Q: The target is polyhydroxybutyrate depolymerase from Thermomonosporaceae, with this sequence: MKIAARAATIVVTLLATLGAHPLPAGASDDAPGTSRHTIAMGDWNRPYLLHLPPERRSGEPLPLVVALHGGLNDPEYVRNQSGLDEAADAAGYAVAYPEGLLGTWNAGACCWFARWTGVDDVAFLDALIDTLVEQRVADPHRIFVTGFSNGGGMAYRYACERSARVAGIAVVSGALAIGCTPGHPTSVLAFHGTWDPSVPYHGGGNMDADVKFPFFSVQVTMEYWRWLNKLPALSWPVPGGPDGCVGTGPGPLLVALCTEQQGGHEWPAYASDLILDFFTARPSLPKTT

The starting design is an 86-residue minibinder: SEELIEELSGIIAEMDDDEKAKAREFLKIIKKDESGDPDDPEELGKRLLELAKTLSPKVTYVIKEVMGEPDVLEAIDDVIDEIDES

Where does it sit?

A: Its helices cover the target's hydrophobic W44, L72, L101, L102, F113 and W116, with acidic D43 and D210 nearby. All structures and binding outcomes here are computed, not measured.

Q: In what direction, if any, would the binder replacement L49V move binding?

A: Downward, by prediction. In the parent, meaning the best design so far, L49 on helix 3 rests against the target's W44 and T117. The variant has no reliable pose, perhaps because valine is too short to reach them.

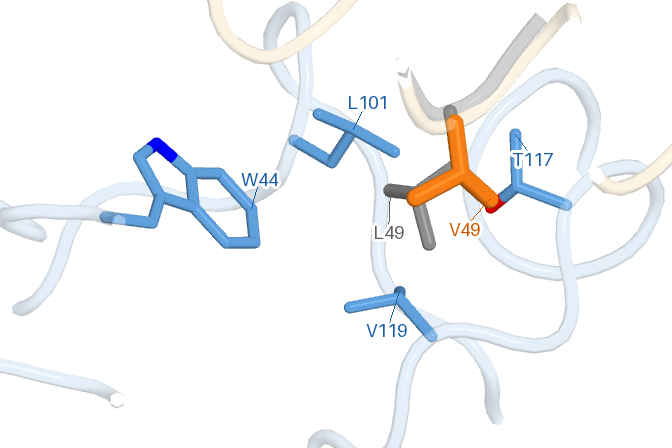
L49V laid onto the parent's pose, with the old side chain gray, the new one orange, and target W44, L101, T117 and V119 blue. Here and below, any dashes link polar atoms that lie close in one sampled model; the text goes by what most predictions agree on, which may be fewer bonds.

Q: What do K53Y and M67Y together do to the strength of the complex?

A: They are predicted to weaken it. Binder K53 forms a salt bridge with target D43 and touches W44, while M67 on helix 4 meets target L72, F113 and W116. The variant cannot be placed confidently, and this round alone cannot separate the replacements.

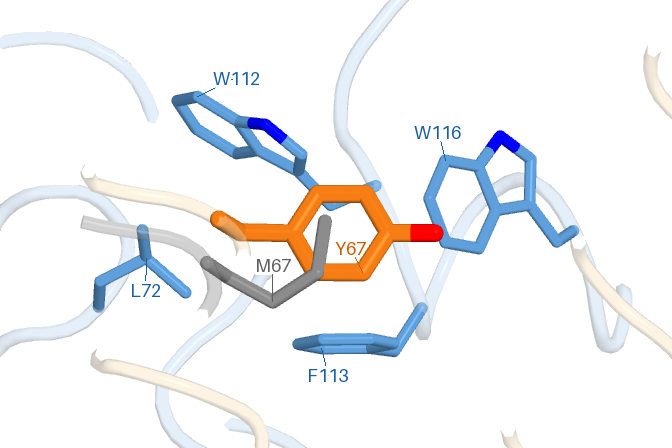
M67Y with target L72, W112, F113 and W116.

Q: What's M67Y alone likely to do to binding?

A: Likely nothing, so the parent stays. The modelled tyrosine keeps methionine's partners and adds target W112 without benefit. That suggests K53Y causes the pair's loss.

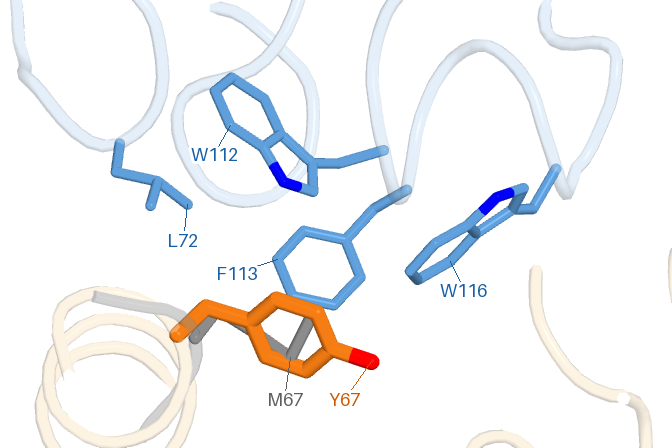
M67Y in the new pose, with target L72, W112, F113 and W116.

Q: Would the M67A variant outcompete the parent for the target?

A: Plausibly not; they are predicted to be evenly matched, and the parent stays. Alanine keeps target L72 and F113 but loses W116. Elsewhere, binder Y61 and E65 meet target I10 and R6, and binder E34 nears the target's like-charged D210. Position 67 seems tolerant of size.

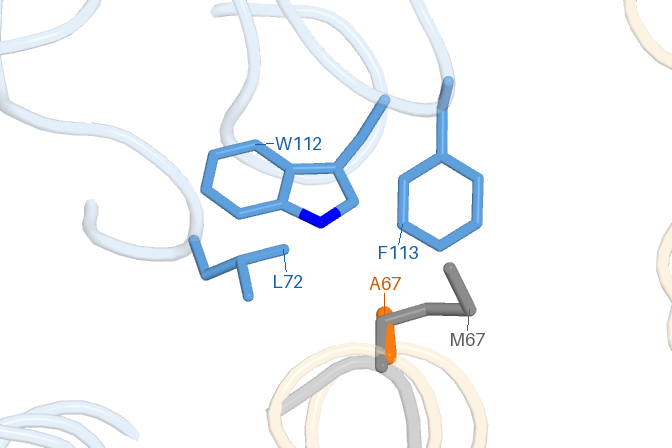
M67A in the new pose, with target L72, W112 and F113.

Q: Should the K53F variant bind worse than the parent?

A: Yes, it is expected to, and no dependable pose emerges. Phenylalanine could lie against target W44, but like tyrosine it has no positive charge for D43, which may explain the loss.

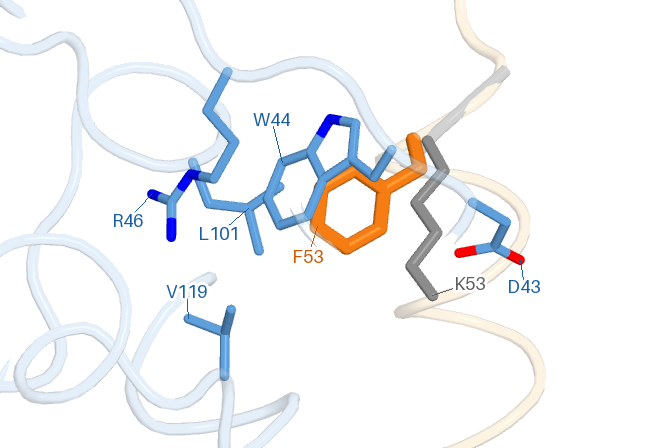
K53F on the parent's pose, with target D43, W44, R46, L101 and V119.

Q: Tighter or looser binding after K64M?

A: Looser, as computed, with the placement uncertain. K64 on helix 4 lies against target L72 and L102 and hydrogen-bonds to the backbone of N73. Methionine resembles lysine's hydrocarbon stem but cannot donate that bond.

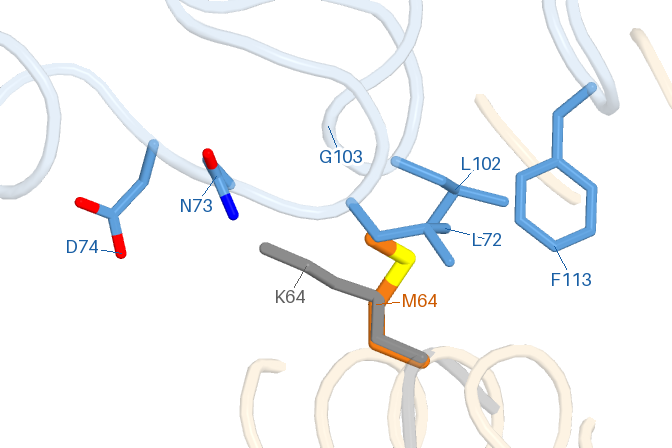
K64M on the parent's pose, with target L72, N73, D74, L102, G103 and F113.

Q: Which way, if any, would K64A move binding?

A: Downward in the prediction, again without a settled pose. Alanine removes both the amine that bonds to target N73 and most of the stem that covers L72 and L102.

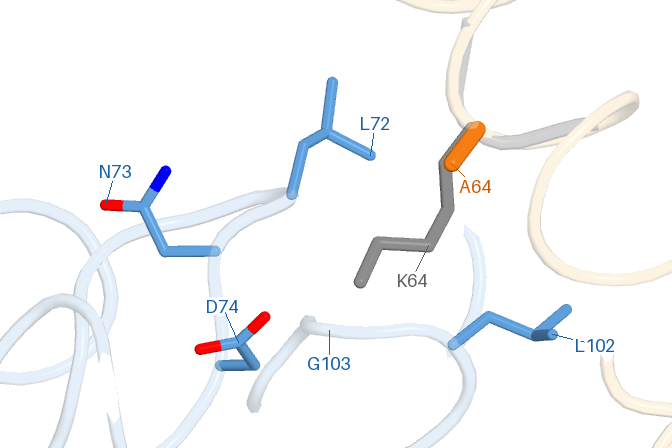
K64A on the parent's pose, with target L72, N73, D74, L102 and G103.

Q: What does K64I do to the strength of the complex?

A: It weakens the modelled complex and leaves its geometry unclear. Isoleucine offers the target's leucines hydrophobic bulk, yet loses as methionine and alanine do. Lysine's bond to the target's N73 backbone is plausibly what they all miss.

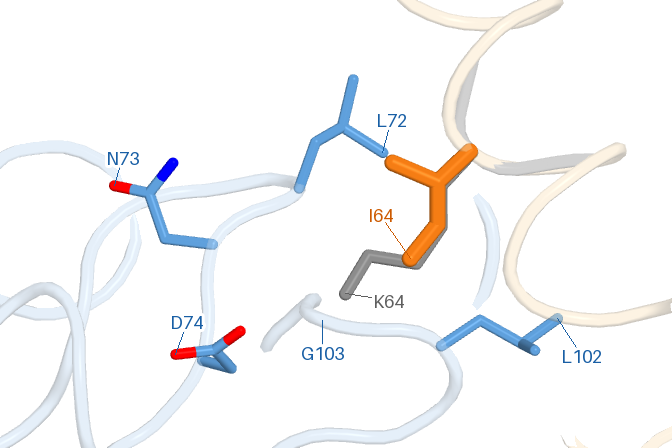
K64I on the parent's pose, with target L72, N73, D74, L102 and G103.

Q: What are L49T and K53Y together likely to do to binding?

A: Likely diminish it, with no trustworthy pose predicted. Threonine shortens the side chain facing target W44 and T117, and tyrosine removes the charge facing D43. Either or both could be responsible.

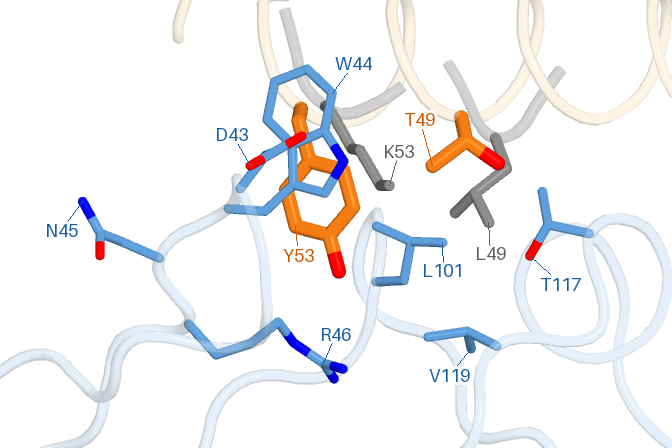
K53Y and L49T with target D43, W44, N45, R46, L101, T117 and V119.

Q: Would a variant with I30V and A52L outcompete the parent?

A: No, it is predicted to lose. I30 on helix 2 touches target F113 and W116, and A52 on helix 3 touches target L101. Valine trims one side chain while leucine might crowd its neighbors, but without a firm pose or separate tests the cause is unresolved.

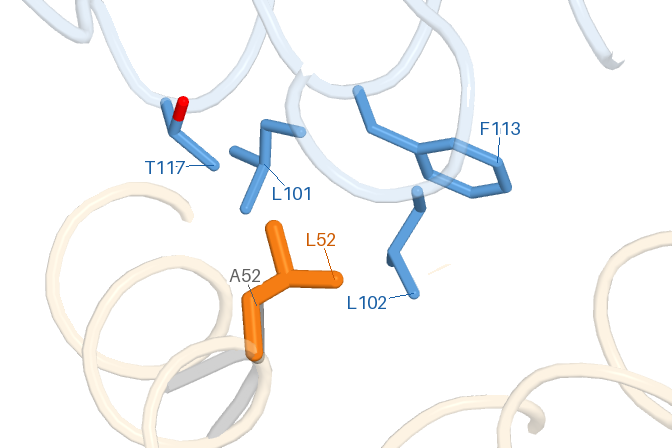
A52L on the parent's pose, with target L101, L102, F113 and T117.

Q: Should T60Y with M67L bind worse than the parent?

A: Yes, the computed binding is worse and the docking uncertain. T60 on helix 4 sits against target L102, where tyrosine may be too bulky. Position 67's tolerance makes T60Y the likelier cause, though it is not isolated.

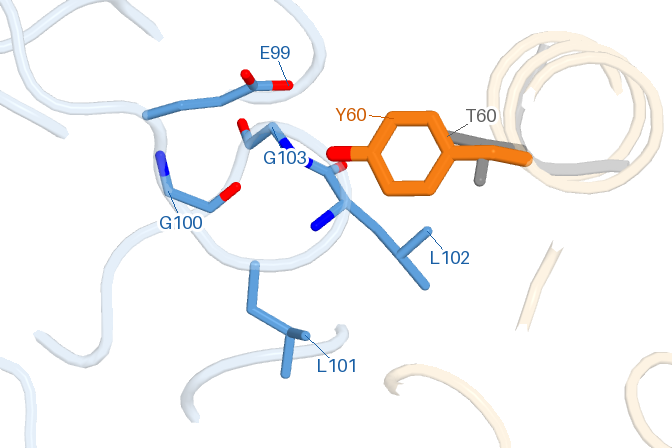
T60Y on the parent's pose, with target E99, G100, L101, L102 and G103.

Q: Tighter or looser after I30T?

A: Tighter, by prediction, and this variant becomes the parent. Threonine keeps target W116 but gives up F113. Binder Y61 gains target I10, binder E69 forms a salt bridge with target R6, and binder A52 leaves target L101. The contacts at position 30 do not explain the gain.

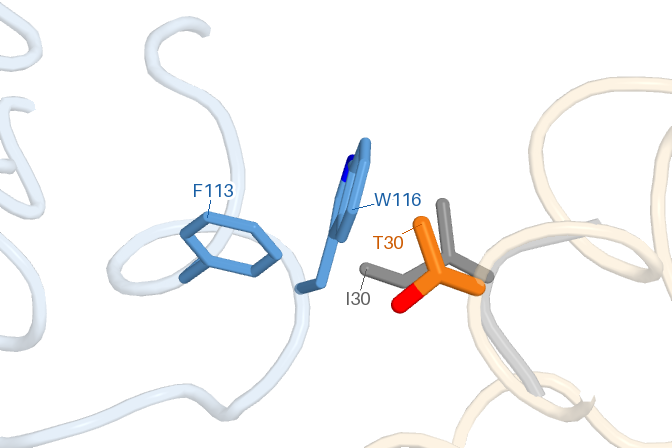
I30T in the new pose, with target F113 and W116.

Q: In what direction, if any, would E7L move binding?

A: None; predicted binding stays put, as does the parent. E7 on helix 1 pairs with target R6, whereas leucine finds no lasting partner. Binder Y61, E65 and E69 also lose target I10, R6 and K2, respectively, so contacts with the target's N-terminus seem to matter little.

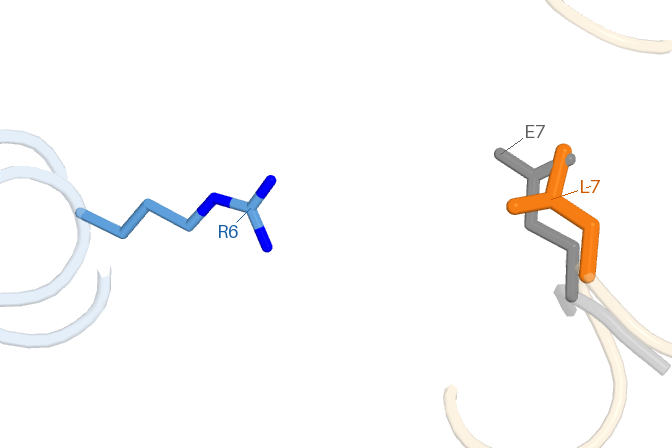
E7L with target R6.

Q: What does F26K do to the strength of the complex?

A: It is predicted to weaken it greatly. F26 on helix 2 nestles against target L102 and F113, and the variant has no convincing pose. Swapping a ring for a charge in that nonpolar patch is probably costly.

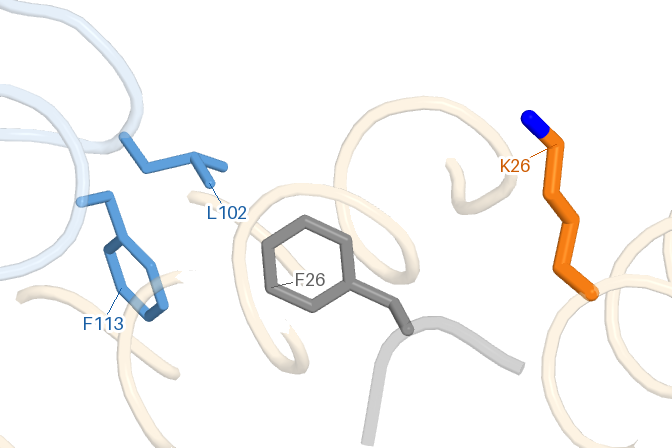
F26K on the parent's pose, with target L102 and F113.

Q: What are E34V and G68K together likely to do to binding?

A: Likely enhance it greatly, the prediction says, and both join I30T in the parent. Binder E34 only grazes target W116, while valine packs against it. Binder G68 scarcely reaches target K2 and L72, while lysine settles on L72. Binder T30 also gains target F113, and binder I63 gains target L102. Fuller hydrophobic packing may be the reason, but neither replacement can be credited alone.

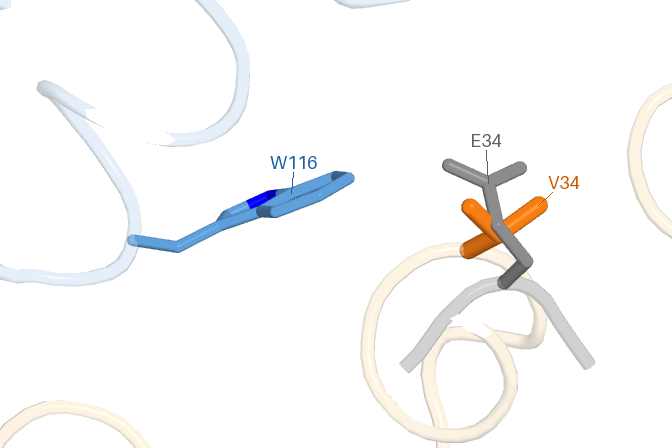
E34V with target W116.

Q: Would the L49T variant outcompete the parent?

A: No, it is expected to lose by a wide margin. L49 now touches target W44, L101 and T117; threonine keeps only T117, and binder I63 loses target L102. As with valine, a shorter, beta-branched side chain seems unable to span this patch.

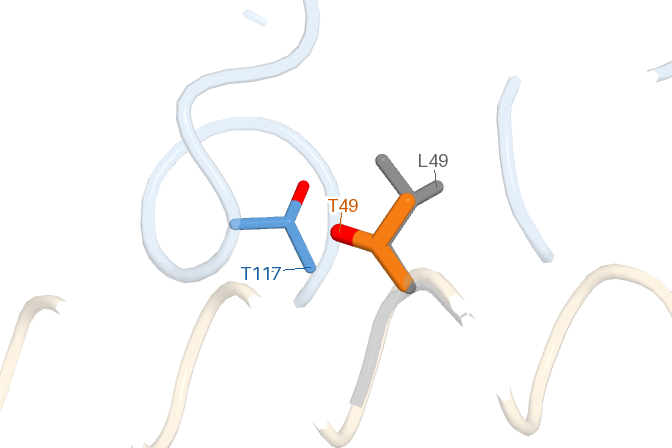
L49T in the new pose, with target T117.

Q: Should the D33F variant bind worse than the parent?

A: No, it is predicted to bind far better and becomes the parent. Both residues touch target W116 from helix 2, but an aromatic ring probably suits tryptophan better than a carboxylate does. Losing the charge may also help, since D33 lies near target D210 in the starting design.

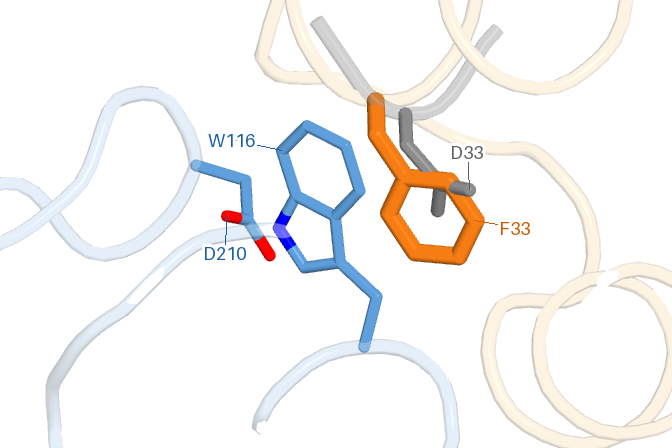
D33F with target W116 and D210.

Q: Which design ranks highest overall?

A: The one carrying I30T, D33F, E34V and G68K, with a confidently modelled interface and far better predicted binding than the start: SEELIEELSGIIAEMDDDEKAKAREFLKITKKFVSGDPDDPEELGKRLLELAKTLSPKVTYVIKEVMKEPDVLEAIDDVIDEIDES

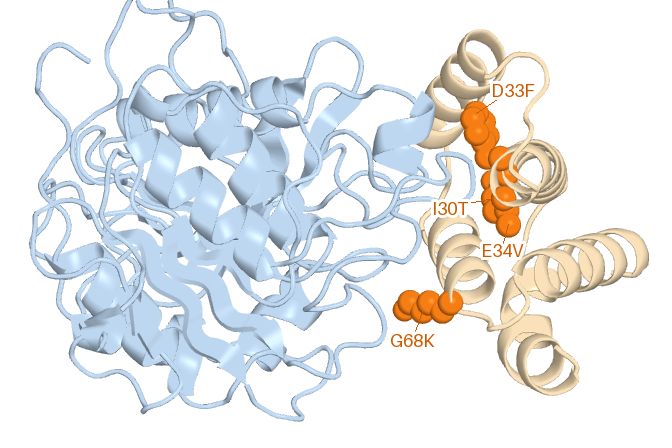
The whole final complex, with the target pale blue, the binder pale orange and side chains that differ from the start as orange spheres.

Q: What does this target want from a binder?

A: The predictions favor hydrophobic coverage with well-placed lysines. On helix 2, that means aromatic F26 against target L102 and F113, small T30 against F113 and W116, and nonpolar F33 and V34 on W116, which binder L48 also touches.

On helix 3, they favor leucine's reach at 49, toward target W44 and T117, and a positive charge at 53 for target D43. On helix 4, K64 bonds to the target's N73 backbone, while binder T60, I63 and K68 help cover target L102, F113 and L72. Position 67 accepts methionine, tyrosine or alanine, and the salt bridge from binder E7 appears dispensable.

They disfavor lysine at 26, short beta-branched residues at 49, aromatics at 53 and nonpolar replacements at 64.